# Reshaping a minibinder against integration host factor subunit beta

Target sequence, integration host factor subunit beta: MTKSELIERLATQQSHIPAKTVEDAVKEMLEHMASTLAQGERIEIRGFGSFSLHYRAPRTGRNPKTGDKVELEGKYVPHFKPGKELRDRANIYG

Starting minibinder, 66 residues: EEEEEEKYELLKEAFEQMIAYLEMKEKRADKYKDPEGREAYKEAIKNQKENAELLLEMLKEMMEEQ

Structure prediction before any mutation:
Amino acid sequence: MTKSELIERLATQQSHIPAKTVEDAVKEMLEHMASTLAQGERIEIRGFGSFSLHYRAPRTGRNPKTGDKVELEGKYVPHFKPGKELRDRANIYG
Amino acid sequence: EEEEEEKYELLKEAFEQMIAYLEMKEKRADKYKDPEGREAYKEAIKNQKENAELLLEMLKEMMEEQ
Repeated sequence: MTKSELIERLATQQSHIPAKTVEDAVKEMLEHMASTLAQGERIEIRGFGSFSLHYRAPRTGRNPKTGDKVELEGKYVPHFKPGKELRDRANIYG
Repeated sequence: EEEEEEKYELLKEAFEQMIAYLEMKEKRADKYKDPEGREAYKEAIKNQKENAELLLEMLKEMMEEQ
């Protein structure tokens, strides 16, 4: 499925809205999600899961290619947590 | 303002993690013993992954325009 096909599918759900307006709305949503995440807020996606920032503590690691000691500063990294609906579908294997 | 690139990178990484999770579940789906649930599960995972990949593509286009 291409970007145009996704936009057309969303425009069909809102049958009175042109496809270009749906594309702009999706871009606005992505902008809002990026800003929300950068501010440290959690993003919830209904039926899917959530994105959040998790702090990774400072640590000393090794370059796996060379074995050299590497100092890793603490930083915030994004983390995806699957929602109950996605996890429940996966329970066929447990 | 100079943080605009960084916020997009955070979201891009988040989408990449979600896609990797979905790829793992798709790859593992054939191990499930429930044949009816297995097929529905595989299709749902495939659809969610395709949607996430398209959103990531749109995000990357927005980043190029910055």

The binder began as two helices joined by a loop. Helix 1 ran along the target helix bearing L30, M33 and A34, then crossed the target's aromatic cluster of F48, F51 and F80. The loop and helix 2 met the target near R89 and Y93, and helix 2 continued toward target K3 and V26. All structures and binding outcomes described here were computed predictions, not measurements.

## The aromatic cluster and its rim

Trial 1 combined A14->L and Y32->F. Binder A14 had rested on target F51, and Y32 on target I92 and Y93. The pair was predicted to be neutral, so the starting design remained the current lead. L14 additionally reached target L37, P78, H79 and F80, while F32 lay against target A90 and Y93. Position 14 apparently had room for leucine, although losses elsewhere, including binder L22 against target F48, may have offset the added packing.

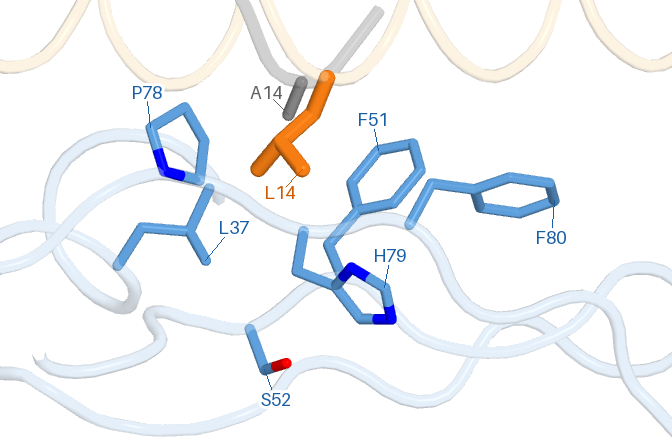
A14->L beside target L37, F51 and F80, with the old side chain gray, the new one orange and target residues blue. In every panel, a dashed line is a polar contact in that particular model; only those that persist from model to model count as bonds in the text.

Trial 2 made the single change A44->Y, where alanine had only grazed target R89. The variant ranked higher and became the current lead. Y44 packed against target L86 and R89. Its ring probably bridged a gap that a methyl group could not, covering the leucine and the nonpolar stem of the arginine.

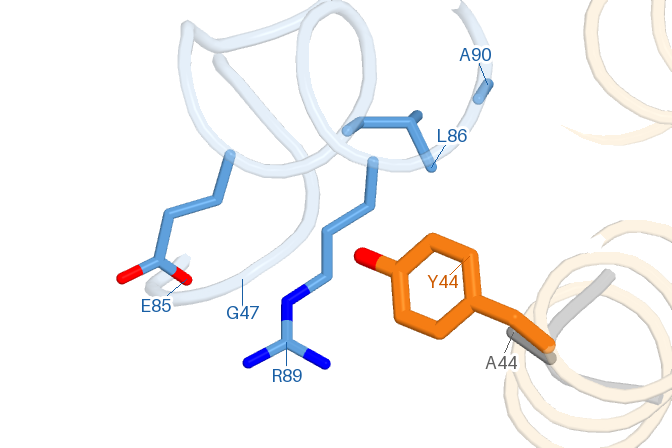
A44->Y with target G47, E85, L86, R89 and A90.

Trial 3 tested M18->I, at a methionine nestled among target F48, F51 and F80. It underperformed the current lead in silico and was dropped. I18 touched the same rings, but binder L11 and F15 both lost contact with target F51. Isoleucine branches next to the backbone, so it may have fitted the cluster less easily than flexible methionine and displaced its neighbors.

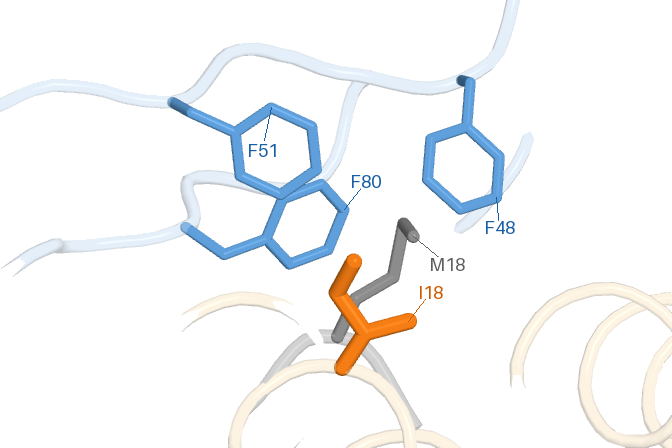
M18->I among target F48, F51 and F80.

Trial 4 paired L22->F with Y41->A. Binder L22 had contacted target L86, and Y41 had covered target R89 and A90. The ranking was essentially unchanged, and neither change was kept. F22 reached target F48 as well as L86, whereas A41 scarcely met the target. Either a gain balanced a loss or neither position mattered much here.

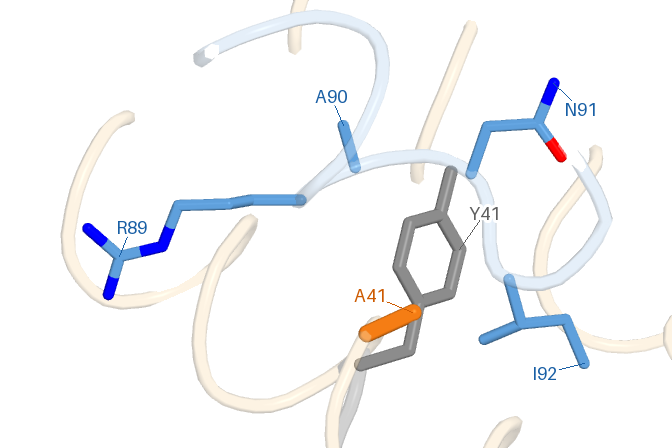
Y41->A near target R89, A90, N91 and I92.

Trial 5 introduced L11->W and Y21->E. Binder L11 had sat against target L30, M33, A34 and F51, and Y21 against target F80, P82 and L86. The combination was computed to be strongly unfavorable and was discarded. No reliable placement of the binder emerged, so new contacts could not be read. Tryptophan may have crowded its site, and glutamate would have put a charge on a nonpolar patch.

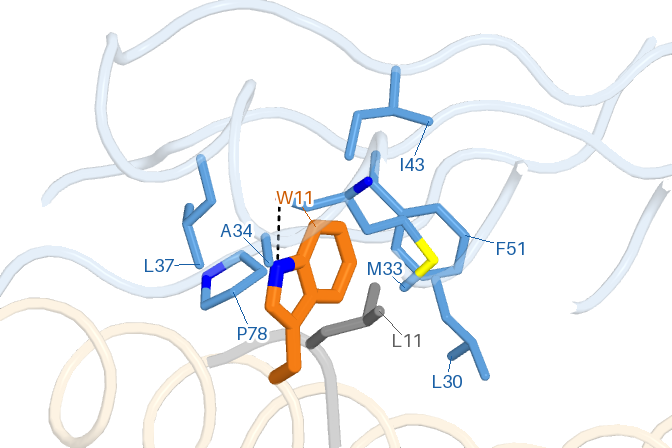
L11->W with target L30, M33, A34, L37 and F51.

Trial 6 made A14->W and L54->V. Binder A14 had touched target F51, while L54 had touched target M1 and L6. This design ranked far lower, and the current lead stood. Its binding mode was uncertain. Since leucine had been tolerated at position 14, tryptophan plausibly exceeded the available space, but valine's shorter reach and weaker helix preference could also have contributed.

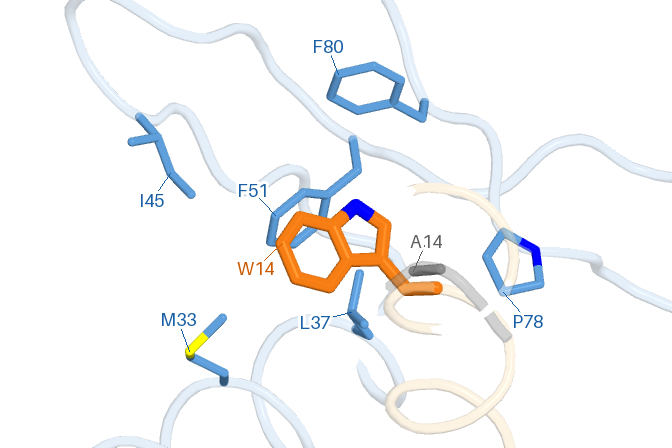
A14->W with target M33, L37, F51, P78 and F80.

## The helical flanks and exposed surface

Trial 7 brought together Y8->K, Y32->M, Q48->G and L54->F. Binder Y8 had hydrogen-bonded to target E31 and leaned on E31 and A34. Y32 had contacted target Y93, Q48 target F48, and L54 target M1 and L6. The set outperformed the current lead in silico and was carried forward whole.

K8 formed a salt bridge with target E31, while binder K7 gave up its own bridge to E31 and its hydrogen bond to target S35, settling against target A38. M32 had no persistent partner, G48 only skimmed target F48, and F54 only skimmed target V26. Elsewhere, binder M18 gained target I45, and Y41 hydrogen-bonded to the backbone of target L86. The binder may have seated better overall, but no single change could be credited.

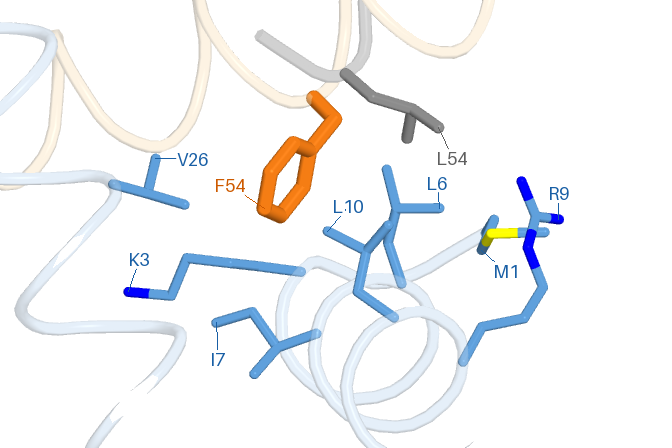
L54->F near target M1, K3, L6, I7 and V26.

Trial 8 tested K49->R at a binder position with no lasting target contact. The variant ranked level with the current lead and was not adopted. R49 found no partner either, as might be expected when one positive side chain replaces another outside the interface.

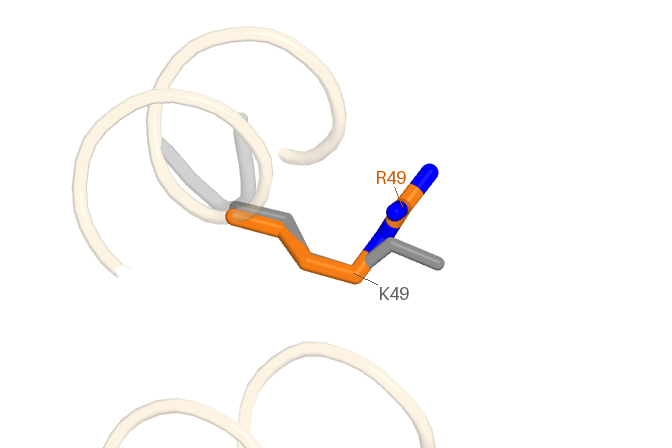
K49->R, with no target residue close enough to be drawn.

Trial 9 combined E5->N and N51->M, neither original residue having engaged the target consistently. Together they were predicted to be beneficial, and both entered the current lead. N5 remained free of the target, while binder M51 lay against target F48. Extra nonpolar cover for that ring was a plausible reason, although removal of a negative charge at position 5 was not tested separately.

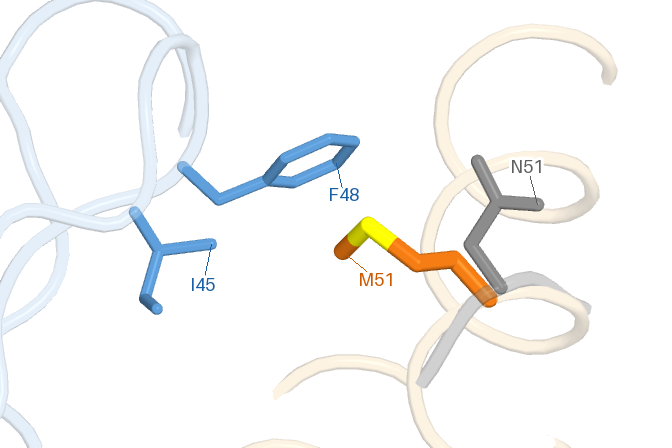
N51->M beside target I45 and F48.

Trial 10 changed adjacent lysines with K7->V and K8->W. Binder K7 had rested on target A34 and A38, and K8 had paired with target E31. The design underperformed severely in silico and was set aside. The complex was too uncertain to assign contacts. With both lysines gone, neither position could complement target E31, which also lay near binder E4. That charge imbalance, or the shapes of the new side chains, may have been responsible.

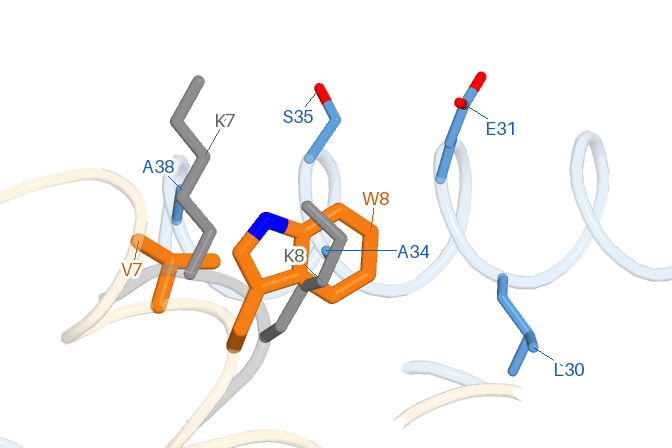
K7->V and K8->W with target L30, E31, A34, S35 and A38.

Trial 11 made E1->S, K25->E and I45->V. Binder K25 had brushed target L86 and R87, while E1 and I45 had no regular partners. The variant ranked higher and took over as the current lead. S1 and V45 stayed off the target, and E25 just reached target A90. Binder M58 gained target L30, Y41 exchanged its hydrogen bond to target L86 for packing, and L22 lost that same leucine. These mixed shifts did not clearly explain the gain.

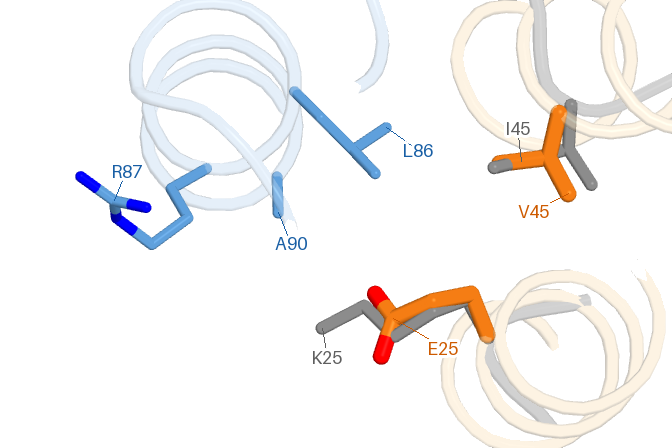
K25->E and I45->V with target L86, R87 and A90.

## Around target F48

Trial 12 tested G48->L, where the binder's glycine had made only glancing contact with target F48. The change was computed to be unfavorable, so glycine stayed. L48 packed against target F48 and L86, but binder Q17 lost target H79, M18 lost target I45, and L22 lost target F48. Leucine seemed to make its own contacts at the expense of those along helix 1.

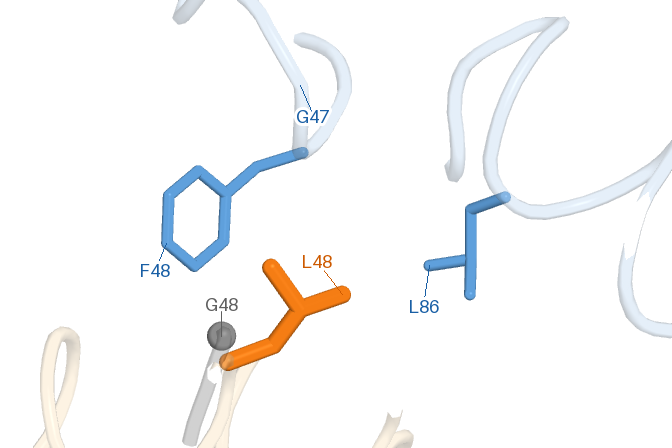
G48->L beside target G47, F48 and L86.

Trial 13 paired E13->M with M18->S. Binder E13 had lain on target P78, and M18 among target I45, F48, F51 and F80. The pair ranked lower and was not retained. M13 kept the proline contact, while S18 still bordered the rings but no longer reached target I45. A small polar residue probably filled this hydrophobic hollow poorly, though an effect of M13 could not be excluded.

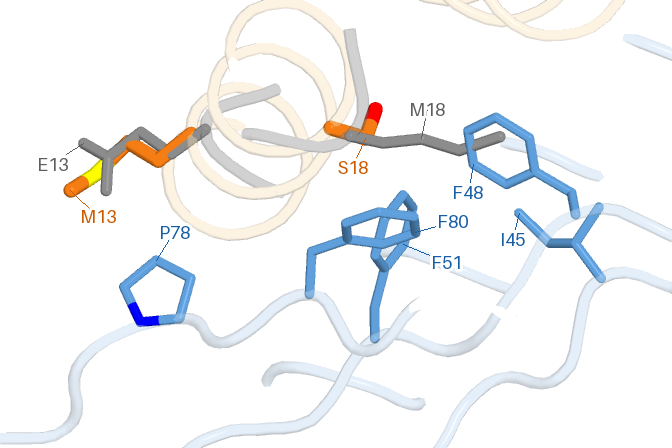
M18->S and E13->M with target I45, F48, F51, P78 and F80.

Trial 14 combined M18->N, L59->W and Q66->K. Binder M18 had occupied the aromatic cluster, L59 had grazed target L30, and Q66 had hydrogen-bonded to target E31. Predicted to be highly deleterious, the set was rejected. It gave no dependable bound structure. Burying an amide among phenylalanines could have been costly, in keeping with the other replacements of M18, but the bulky W59 and the altered terminus were also possible causes.

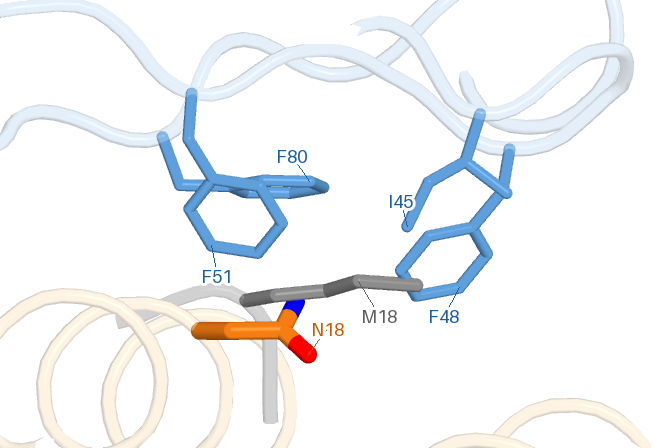
M18->N with target I45, F48, F51 and F80.

## The target's C-terminal helix

Trial 15 introduced G37->F, Y41->I and Q66->H. Binder G37 had lightly touched target Y93, Y41 had covered target L86, R89 and A90, and Q66 had bonded to target E31. The design ranked far below the current lead and was dropped. F37 hardly reached target R89, I41 held only R89, and H66 lost contact. Farther away, binder L11 separated from target F51. Because a variant with alanine at position 41 had been neutral, losing tyrosine seemed an incomplete explanation. Replacing glycine near the loop might have disturbed the binder's shape.

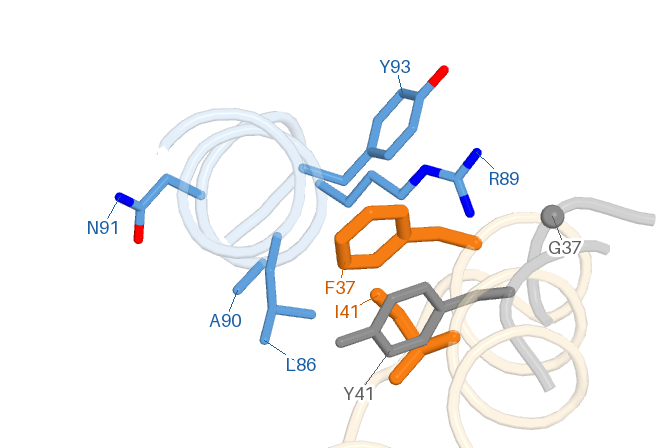
Y41->I and G37->F near target L86, R89, A90 and Y93.

Trial 16 made E25->T and E65->A, at glutamates in marginal contact with target A90 and K27, respectively. The computed effect was neutral, leaving the current lead in place. T25 still skimmed target A90, and A65 had no stable contact. Binder L22 and Y41 gained interactions with target L86, while Y44 lost its packing there and on target R89. Neither peripheral charge appeared essential.

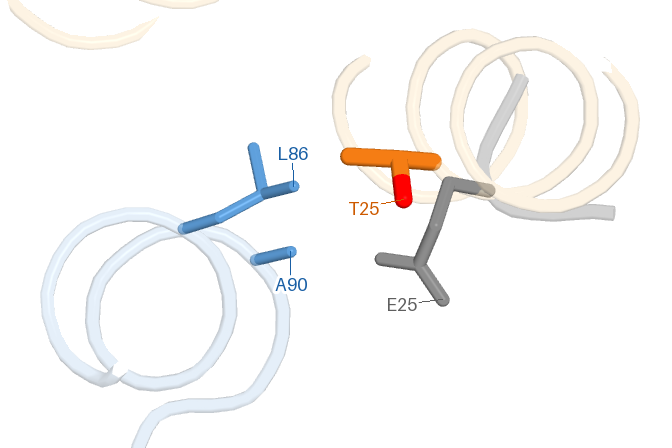
E25->T near target L86 and A90.

## The central helix, strand edge and N-terminal patch

Trial 17 combined L10->F, L11->F, A14->V and E61->A. Binder L10 had contacted target A38 and L53, and L11 had fitted among target L30, M33, A34, L37 and F51. A14 had touched target F51, and E61 had formed a salt bridge with target K3. The variant underperformed by a wide margin in silico and was not kept. The binder could not be positioned with confidence. Enlarging three neighbors at once may have overfilled the helix 1 face, and the missing salt bridge may have added to the cost.

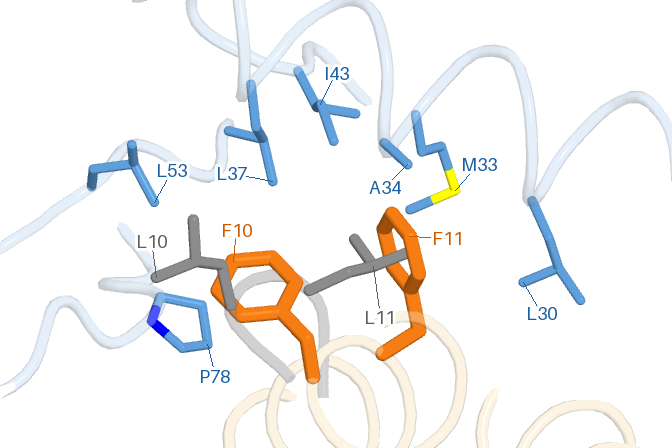
L11->F and L10->F with target L30, M33, A34, L37 and L53.

Trial 18 made Q17->F, Y41->S and F54->P. Binder Q17 had hydrogen-bonded to the backbone of target P78 and F80 and rested against H79. Y41 had covered target L86, R89 and A90, and F54 by then lay on target K3, L6 and I7. The combination ranked lower, and the current lead was retained. F17 touched target H79 and F80 without the hydrogen bonds, S41 disengaged, and P54 kept only target L6. Lost polar anchoring, reduced packing and proline's tendency to disrupt helices were all plausible causes.

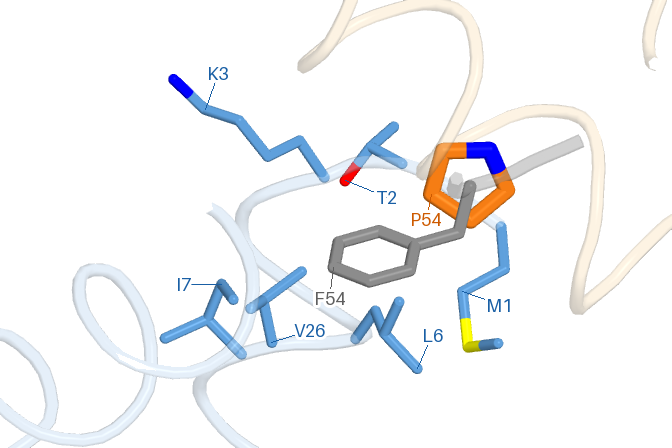
F54->P near target M1, K3, L6, I7 and V26.

## The whole interface

The best design was the one from trial 11, which ranked far higher than the start. It carried E1->S, E5->N, Y8->K, K25->E, Y32->M, A44->Y, I45->V, Q48->G, N51->M and L54->F.

Final sequence: SEEENEKKELLKEAFEQMIAYLEMEEKRADKMKDPEGREAYKEYVKNGKEMAEFLLEMLKEMMEEQ

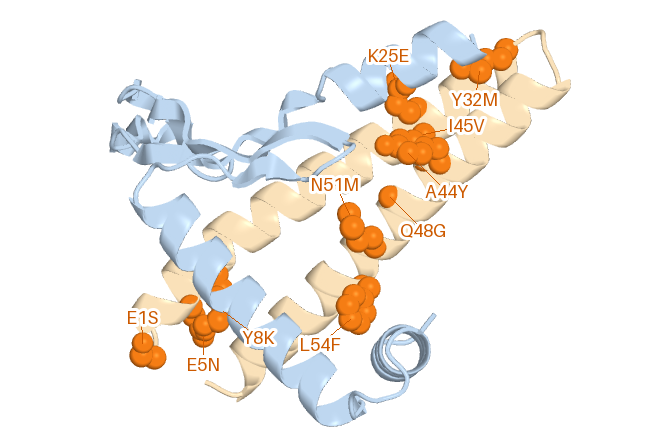
The final complex, with the target pale blue, the binder pale orange and side chains that differ from the start as orange spheres.

The predictions favored a closely fitted hydrophobic face on helix 1. In the confidently modelled final complex, binder L11 and F15 covered target L30, M33 and F51, M18 occupied the aromatic cluster, and Y21 met target F80, P82 and L86. Flexible methionine was preferred at position 18, where even isoleucine alone ranked lower. Alanine sufficed at position 14, and leucine appeared tolerable.

On helix 2, single changes supported tyrosine over alanine at position 44, beside target L86 and R89, and glycine over leucine at position 48. Binder F54, L55, M58 and M62 extended the nonpolar surface across the target's first two helices. Binder M51 arrived in a favorable pair, but its contact did not persist in the final model. Around this core, the favored design placed lysine at position 8 by target E31, glutamate at position 61 by target K3, and glutamine at position 17 against the target's strand backbone, although none was tested alone.

The predictions argued against polar replacements at position 18 and, with less certainty because the changes came in groups, against aromatic bulk at positions 11 and 14, a charge at 21, a large residue at 37, proline at 54, and removal of both lysines near target E31. They favored filling open space at the rim while leaving the packing of helix 1 undisturbed.